# Binder design review: DUF7768 domain-containing protein

Target, a bacterial DUF7768 domain-containing protein: MKRPLAYITAPWSKNPHENAVNAASYCRQVYDAGYSPVCPVLFLPLFLKDEIPQEHKDGIDIARDYLRRSHVLVVCGHSTDETVKNDIATAERLRITATTLDGILTVKGQGREKGGAHHA

Starting minibinder: MSEEEVRRIVRKELRRYRIFPDGYIDGLFKSFTPEERKIAYEVKYEVMREFLEEIKRERGEEQ

Backbone model:
């Protein structure tokens, strides 16, 4: 069965190692919920230098290309920063449904044996 | 507002915009009483479930 593409956004921190760990965790949870996760924060820093203004702009453009091809935007984490706000605005402009990780787990994780005893 | 009116307004906006994170639609709920906001959250989850189920169903039906 083909999975919908889910673009993952979050209020990323200034710690790139912490971001990568969180991104991998979000991807796994979204995959477990029946989606194909896409999280550019997990891989763009491997070859783009965000401190270079042109590469910062290119990273935004590349991430938008992935979002444009996605079926849903999934907001992870528990706050809304400028990154999350901008991704939501992009999803709205592109008419892509925007939801949260908690929302996906509440709606689609109900096939699990434990029944939603998670704390985010 | 009445419960029916709150449900209608919230459902119309959410189906139009498809944006469910609380921070984005807090403005929509800002003038609501606590009772109205509770109803609005119920409608939010109902509509969100509808969209997510449709997205999965349509994707699965492609093959």
């Amino acid at each position: 069965m083909k999975r919908p593409l889910a673009y993952i956004t979050a209020p990323w921190s200034k710690n790139p190692h912490e971001n990568a760990v969180n991104a991998a965790s979000y991807c796994r949870q979204v995959y477990d919920a029946g989606y194909s996760p896409v999280c550019p924060v997990l891989f763009l820093p491997l070859f783009l230098k965000d401190e270079i203004p042109q590469e910062h702009k290119d990273g935004i453009d590349i991430a938008r290309d992935y979002l444009r091809r996605s079926h849903v935007l999934v907001v992870c984490g528990h706050s809304t920063d400028e990154t999350v706000k901008n991704d939501i605005a992009t999803a709205e402009r592109l008419r892509i449904t925007a939801t949260t990780l908690d929302g996906i787990l509440t709606v689609k994780g109900q096939g699990r044996e434990k029944g939603g005893a998670h704390h985010a | 507002m009445s419960e029916e009116e709150v449900r209608r307004i919230v459902r119309k906006e959410l189906r139009r915009y498809r944006i469910f994170p609380d921070g984005y639609i807090d403005g929509l709920f800002k003038s609501f009483t606590p009772e109205e906001r509770k109803i609005a959250y119920e409608v939010k989850y109902e509509v969100m479930r509808e969209f997510l189920e449709e997205i999965k169903r349509e994707r699965g039906e492609e093959q």

Nothing was measured in a lab; every structure and outcome here was a computational prediction.

## 1. Arg18→Ser

Arg18→Ser was predicted to strongly disfavor complex formation. From a binder loop, Arg18 had rested against target Thr97 and hydrogen-bonded to the backbones of target Arg95 and Ala98. With serine, the binder could not be placed reliably. The short side chain may have lacked arginine's reach, and the starting design remained the parent sequence.

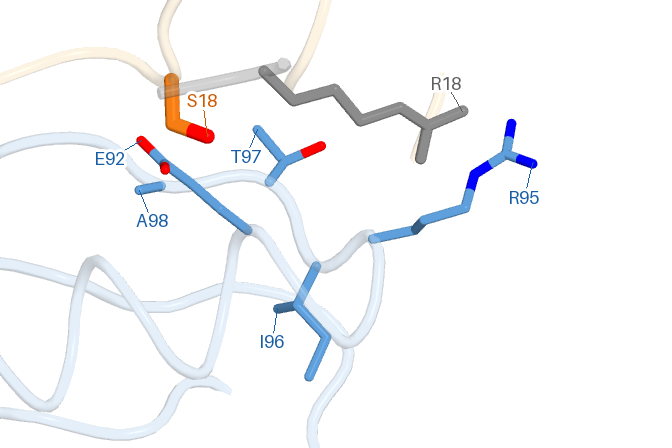
Arg18→Ser near target Arg95, Thr97 and Ala98, with the old side chain gray, the new one orange and target residues blue. Only one of the repeated predictions is pictured each time, with dashes for its possible hydrogen bonds; the text counts only contacts that most of the models share.

## 2. Ile55→His

In terms of predicted binding, Ile55→His was a large step backward from the parent sequence. Ile55, on the binder's third helix, had nestled against target Pro4 and Thr97. The candidate gave no dependable binding geometry and was dropped. A polar ring was presumably a poor substitute for a branched hydrocarbon on this patch.

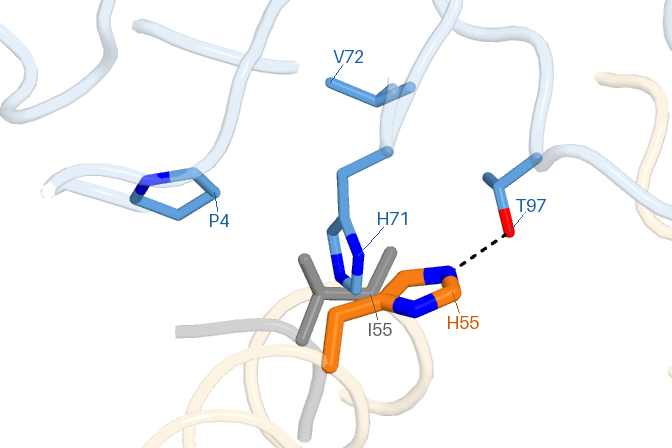
Ile55→His with target Pro4, His71, Val72 and Thr97.

## 3. Tyr24→His and Ile55→Gln

Following Tyr24→His and Ile55→Gln, modelled binding was sharply reduced. Tyr24, on the binder's second helix, had leaned on target Ile88, and Ile55 on target Pro4 and Thr97. No trustworthy complex emerged. Both mutations put more polar groups at nonpolar contacts, so either could have been responsible, and neither was kept.

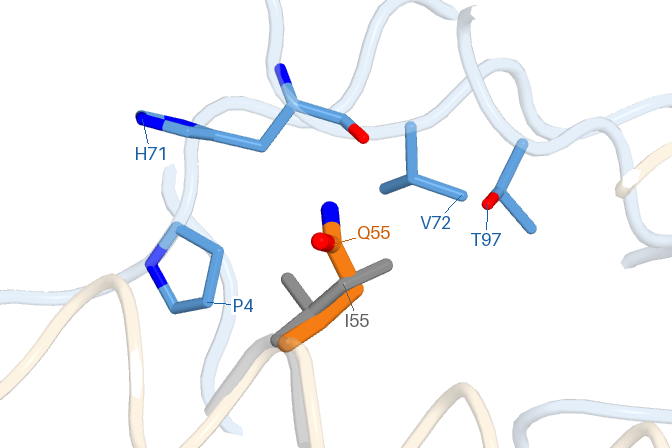
Ile55→Gln laid onto the parent sequence's pose, beside target Pro4, His71, Val72 and Thr97.

## 4. Tyr17→Leu

Tyr17→Leu probably improved binding, according to the prediction. Both side chains, on the binder's first helix, only grazed target Glu92, so the contacts did not explain the gain. This candidate became the parent sequence.

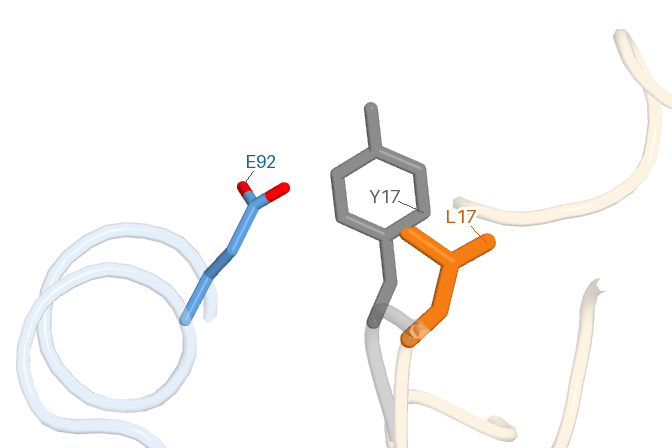
Tyr17→Leu beside target Glu92.

## 5. Pro21→Ile and Gly23→Glu

The Pro21→Ile and Gly23→Glu mutations boosted predicted affinity. In the binder loop, Ile21 kept proline's contacts with target Val75, Ile88 and Thr99 but gave up Ala98 and Thr100, while binder Ile19 also lost target Ala98. On the second helix, Glu23 hydrogen-bonded to target Thr80, where glycine had held no steady contact. The new bond or isoleucine's fit to a largely nonpolar patch could have helped, and both mutations were carried forward.

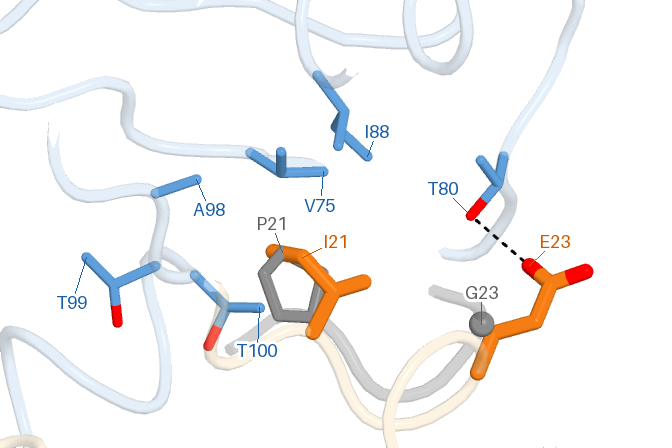
Pro21→Ile and Gly23→Glu among target Val75, Thr80, Ile88 and Thr99.

## 6. Ile19→Val and Leu52→Val

It seemed from the model that Ile19→Val and Leu52→Val, when placed in the parent sequence, were highly unfavorable to binding. In the loop, Val19 still met target Ile88 and Glu92, and both it and binder Ile21 gained target Ala98. On the third helix, Val52 kept target Val107 but no longer reached Ile104, and binder Lys56 lost target Gly34. Shortening two hydrophobic side chains may have loosened the fit despite the added contacts. The pair was discarded.

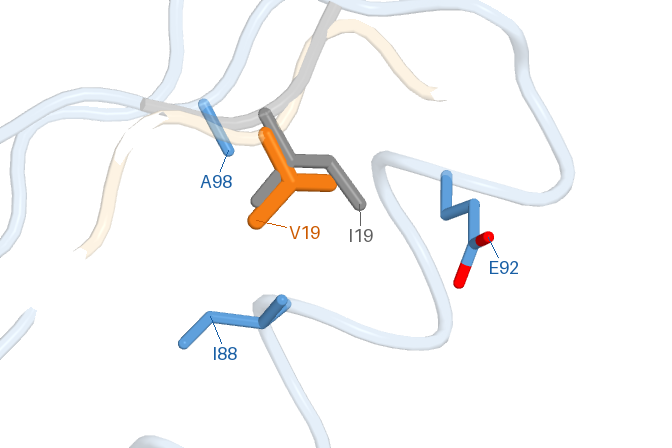
Ile19→Val with target Ile88, Glu92 and Ala98.

## 7. Arg18→Phe and Tyr45→His

Arg18→Phe with Tyr45→His was expected to heavily disfavor complex formation. Arg18 had hydrogen-bonded to target Thr97 and the backbones of Arg95 and Ala98, despite Arg95's like charge. Binder Tyr45, on the third helix, had lain against target Thr106. Phenylalanine offered no side-chain hydrogen bonds, but the candidate's placement was too uncertain to show which contacts survived. The parent sequence stood.

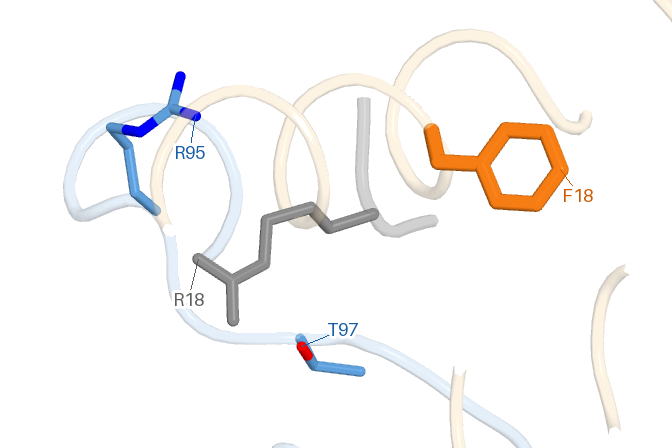
Arg18→Phe laid onto the parent sequence's pose, near target Arg95 and Thr97.

## 8. Arg59→Glu and Glu61→Pro

For computed binding, Arg59→Glu with Glu61→Pro was a step backward. Arg59, late in the third helix, had spread across target Lys2, Arg3, Pro4 and His71 and hydrogen-bonded to the Arg3 backbone. Glu59 merely brushed target Lys2, Pro4 and His71. Binder position 61 had no stable target contact in either form, although proline could have disturbed the helix end. Neither mutation was retained.

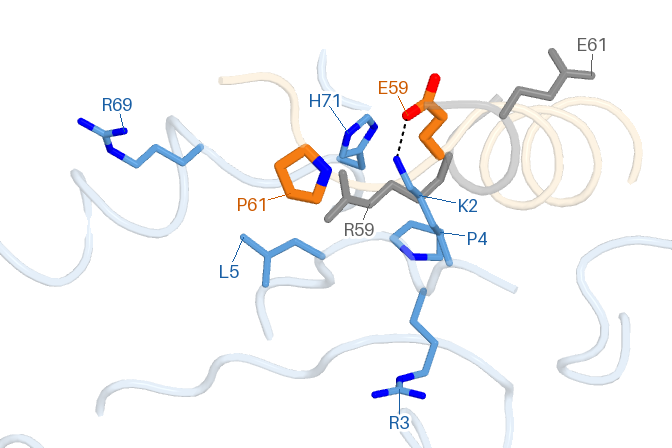
Arg59→Glu and Glu61→Pro with target Lys2, Arg3, Pro4 and His71.

## 9. Leu17→Lys and Glu23→Asp

After Leu17→Lys and Glu23→Asp, predicted binding was enhanced. Where leucine had hardly reached target Glu92, Lys17 formed a salt bridge with it, and the shorter Asp23 preserved the hydrogen bond to target Thr80. Binder Ile19 regained target Ala98, and binder Tyr24 settled against target Glu92. The charge pairing was a plausible cause, though it was never tested alone. Both mutations entered the parent sequence.

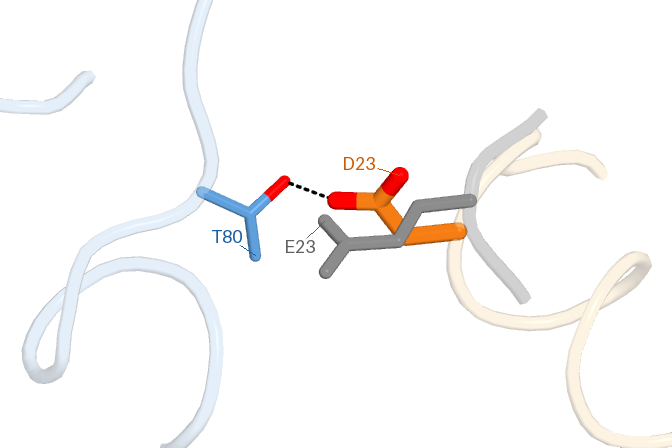
Glu23→Asp beside target Thr80.

## 10. Leu52→Met and Lys56→Glu

Leu52→Met with Lys56→Glu probably impaired binding, as modelled. On the third helix, Met52 kept target Ile104 and traded Val107 for Tyr35 and Val72. Glu56 gained a hydrogen bond to target Tyr35 and a salt bridge with target Lys108, but lost lysine's contacts with target Pro4 and Gly34 and its bond to the Ala33 backbone. The new interactions apparently did not repay the losses, and the candidate was set aside.

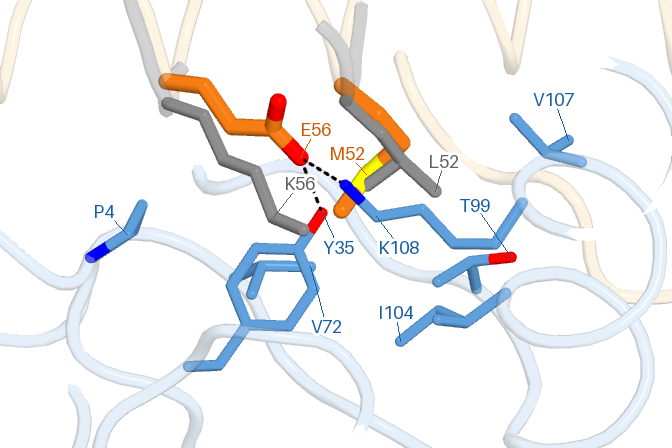
Leu52→Met and Lys56→Glu among target Pro4, Tyr35, Val72, Ile104, Val107 and Lys108.

## 11. Arg18→Asp and Tyr45→Ser

The Arg18→Asp and Tyr45→Ser mutations compromised predicted affinity. Asp18 kept the backbone pairing with target Ala98 and hydrogen-bonded to target Thr97, but lost the bond to the target Arg95 backbone. Ser45, seemingly too small to replace an aromatic ring, lost target Thr106. Either loss might have mattered, and the parent sequence was unchanged.

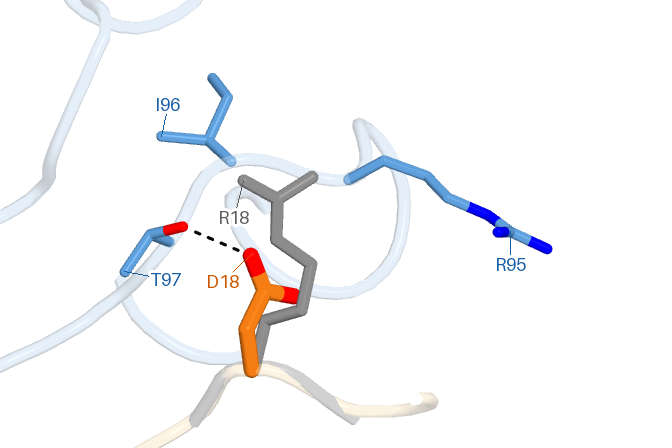
Arg18→Asp with target Arg95, Ile96 and Thr97.

## 12. Phe51→Val and Gly60→Arg

In the prediction, Phe51→Val and Gly60→Arg appeared favorable to binding. Both third-helix positions stayed peripheral, with 51 skimming target Thr97 and 60 skimming target Lys2 before and after. Elsewhere, target Thr99 gained contact with binder Phe20 and lost it with binder Met48, while binder Glu62 made a backbone hydrogen bond to target Lys2. The benefit may therefore have been indirect, and it could not be assigned to one mutation. Both were carried forward.

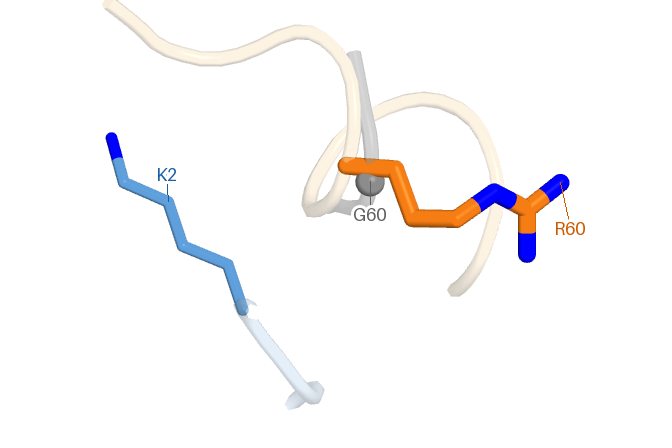
Gly60→Arg beside target Lys2.

## 13. Tyr45→Leu and Arg59→Tyr

Tyr45→Leu with Arg59→Tyr likely disfavored complex formation in the model. Leu45 scarcely reached target Thr106, on which tyrosine had rested. Tyr59 still covered target Lys2, Arg3, Pro4 and His71 but lacked arginine's bond to the Arg3 backbone. Target Lys2 also lost its bond with binder Glu62 and gained contact with binder Gln63. Thinner packing or the missing bonds could have accounted for the decline, and the pair was dropped.

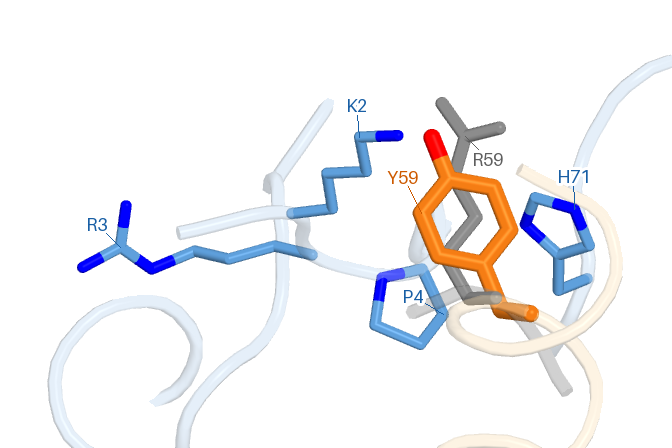
Arg59→Tyr with target Lys2, Arg3, Pro4 and His71.

## 14. Ile21→Asn and Arg60→Gly

In terms of expected binding, Ile21→Asn with Arg60→Gly fell behind the parent sequence. Asn21 kept target Ile88 but lost Val75 and Thr99, suggesting that an amide suited this nonpolar patch poorly. Position 60 remained at the fringe of target Lys2, but its reversal undid part of candidate 12 and may also have contributed. Neither mutation was kept.

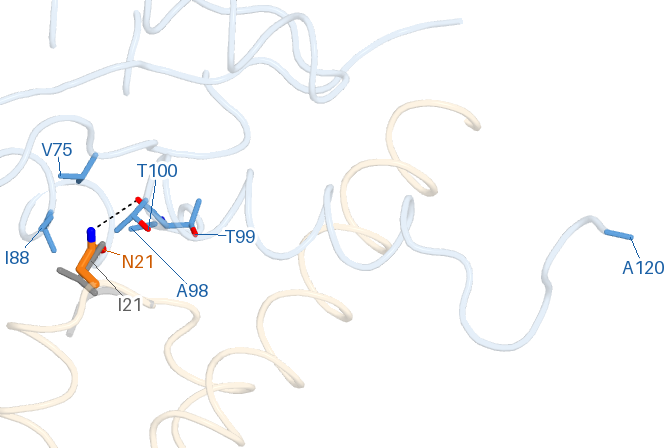
Ile21→Asn among target Val75, Ile88, Ala98 and Thr99.

## 15. Arg18→Tyr

Following Arg18→Tyr, computed binding was reduced. Like arginine in this parent sequence, tyrosine lay against target Thr97 and paired its backbone with target Ala98. Neighboring binder Phe20 lost target Thr99, so the ring may have shifted the loop, but the contacts at position 18 itself offered no explanation. Arginine was retained.

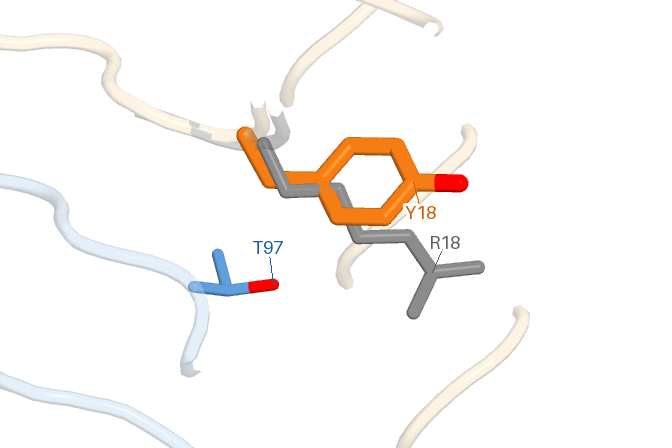
Arg18→Tyr beside target Thr97.

## 16. Arg18→Tyr and Glu62→Val

Arg18→Tyr with Glu62→Val was predicted to impair binding severely. Tyr18 again kept target Thr97 and Ala98, while binder Phe20 lost target Thr99. In the binder's tail, Val62 preserved the backbone bond to target Lys2. Comparison with candidate 15 implicated Val62 in the extra cost, perhaps through loss of negative charge near the target's basic N-terminus, though no contact change showed this. The candidate was not adopted.

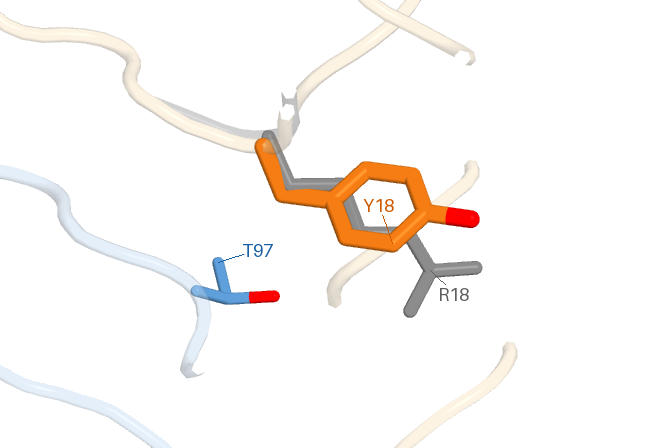
Arg18→Tyr, from the candidate also carrying Glu62→Val, beside target Thr97.

## What the predictions favored

Candidate 12 was the best overall, with far better predicted binding than the start. It carried Tyr17→Lys, Pro21→Ile, Gly23→Asp, Phe51→Val and Gly60→Arg.

Final sequence: MSEEEVRRIVRKELRRKRIFIDDYIDGLFKSFTPEERKIAYEVKYEVMREVLEEIKRERREEQ

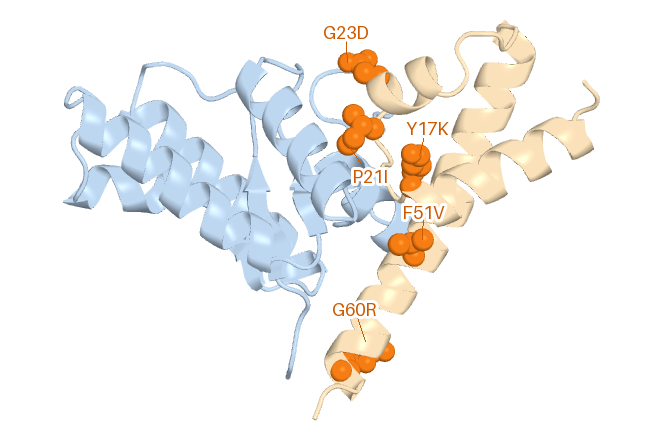
The final complex, with the target pale blue, the binder pale orange and side chains that differ from the start as orange spheres.

The predictions favored a binder that gripped the target in two places. In the first, a loop ran along a target strand, with binder Arg18 and Phe20 paired to the target Ala98 backbone. Arginine at 18 outperformed both replacements tested alone. The preferred loop had isoleucine at 19 and 21, the latter covering target Val75, Ile88 and Thr99. Nearby, gains accompanied a lysine at 17 facing target Glu92 and an acidic residue at 23, although its bond to target Thr80 was not among the final contacts.

The second grip came from the third helix. Binder Tyr45, Met48 and Arg49 met target Thr106, Gly103 and Val107, respectively, and hydrophobic Ile55 sat against target Pro4 and Thr97. The long, basic side chains of binder Lys56 and Arg59 combined packing with hydrogen bonds to the backbones of target Ala33 and Arg3.

The predictions argued against replacing binder Arg18 or making position 55 polar. On the weaker evidence of paired mutations, they also discouraged a polar residue at 21, smaller side chains at 19, 24, 45 and 52, and removing the native charges at 56, 59 and 62.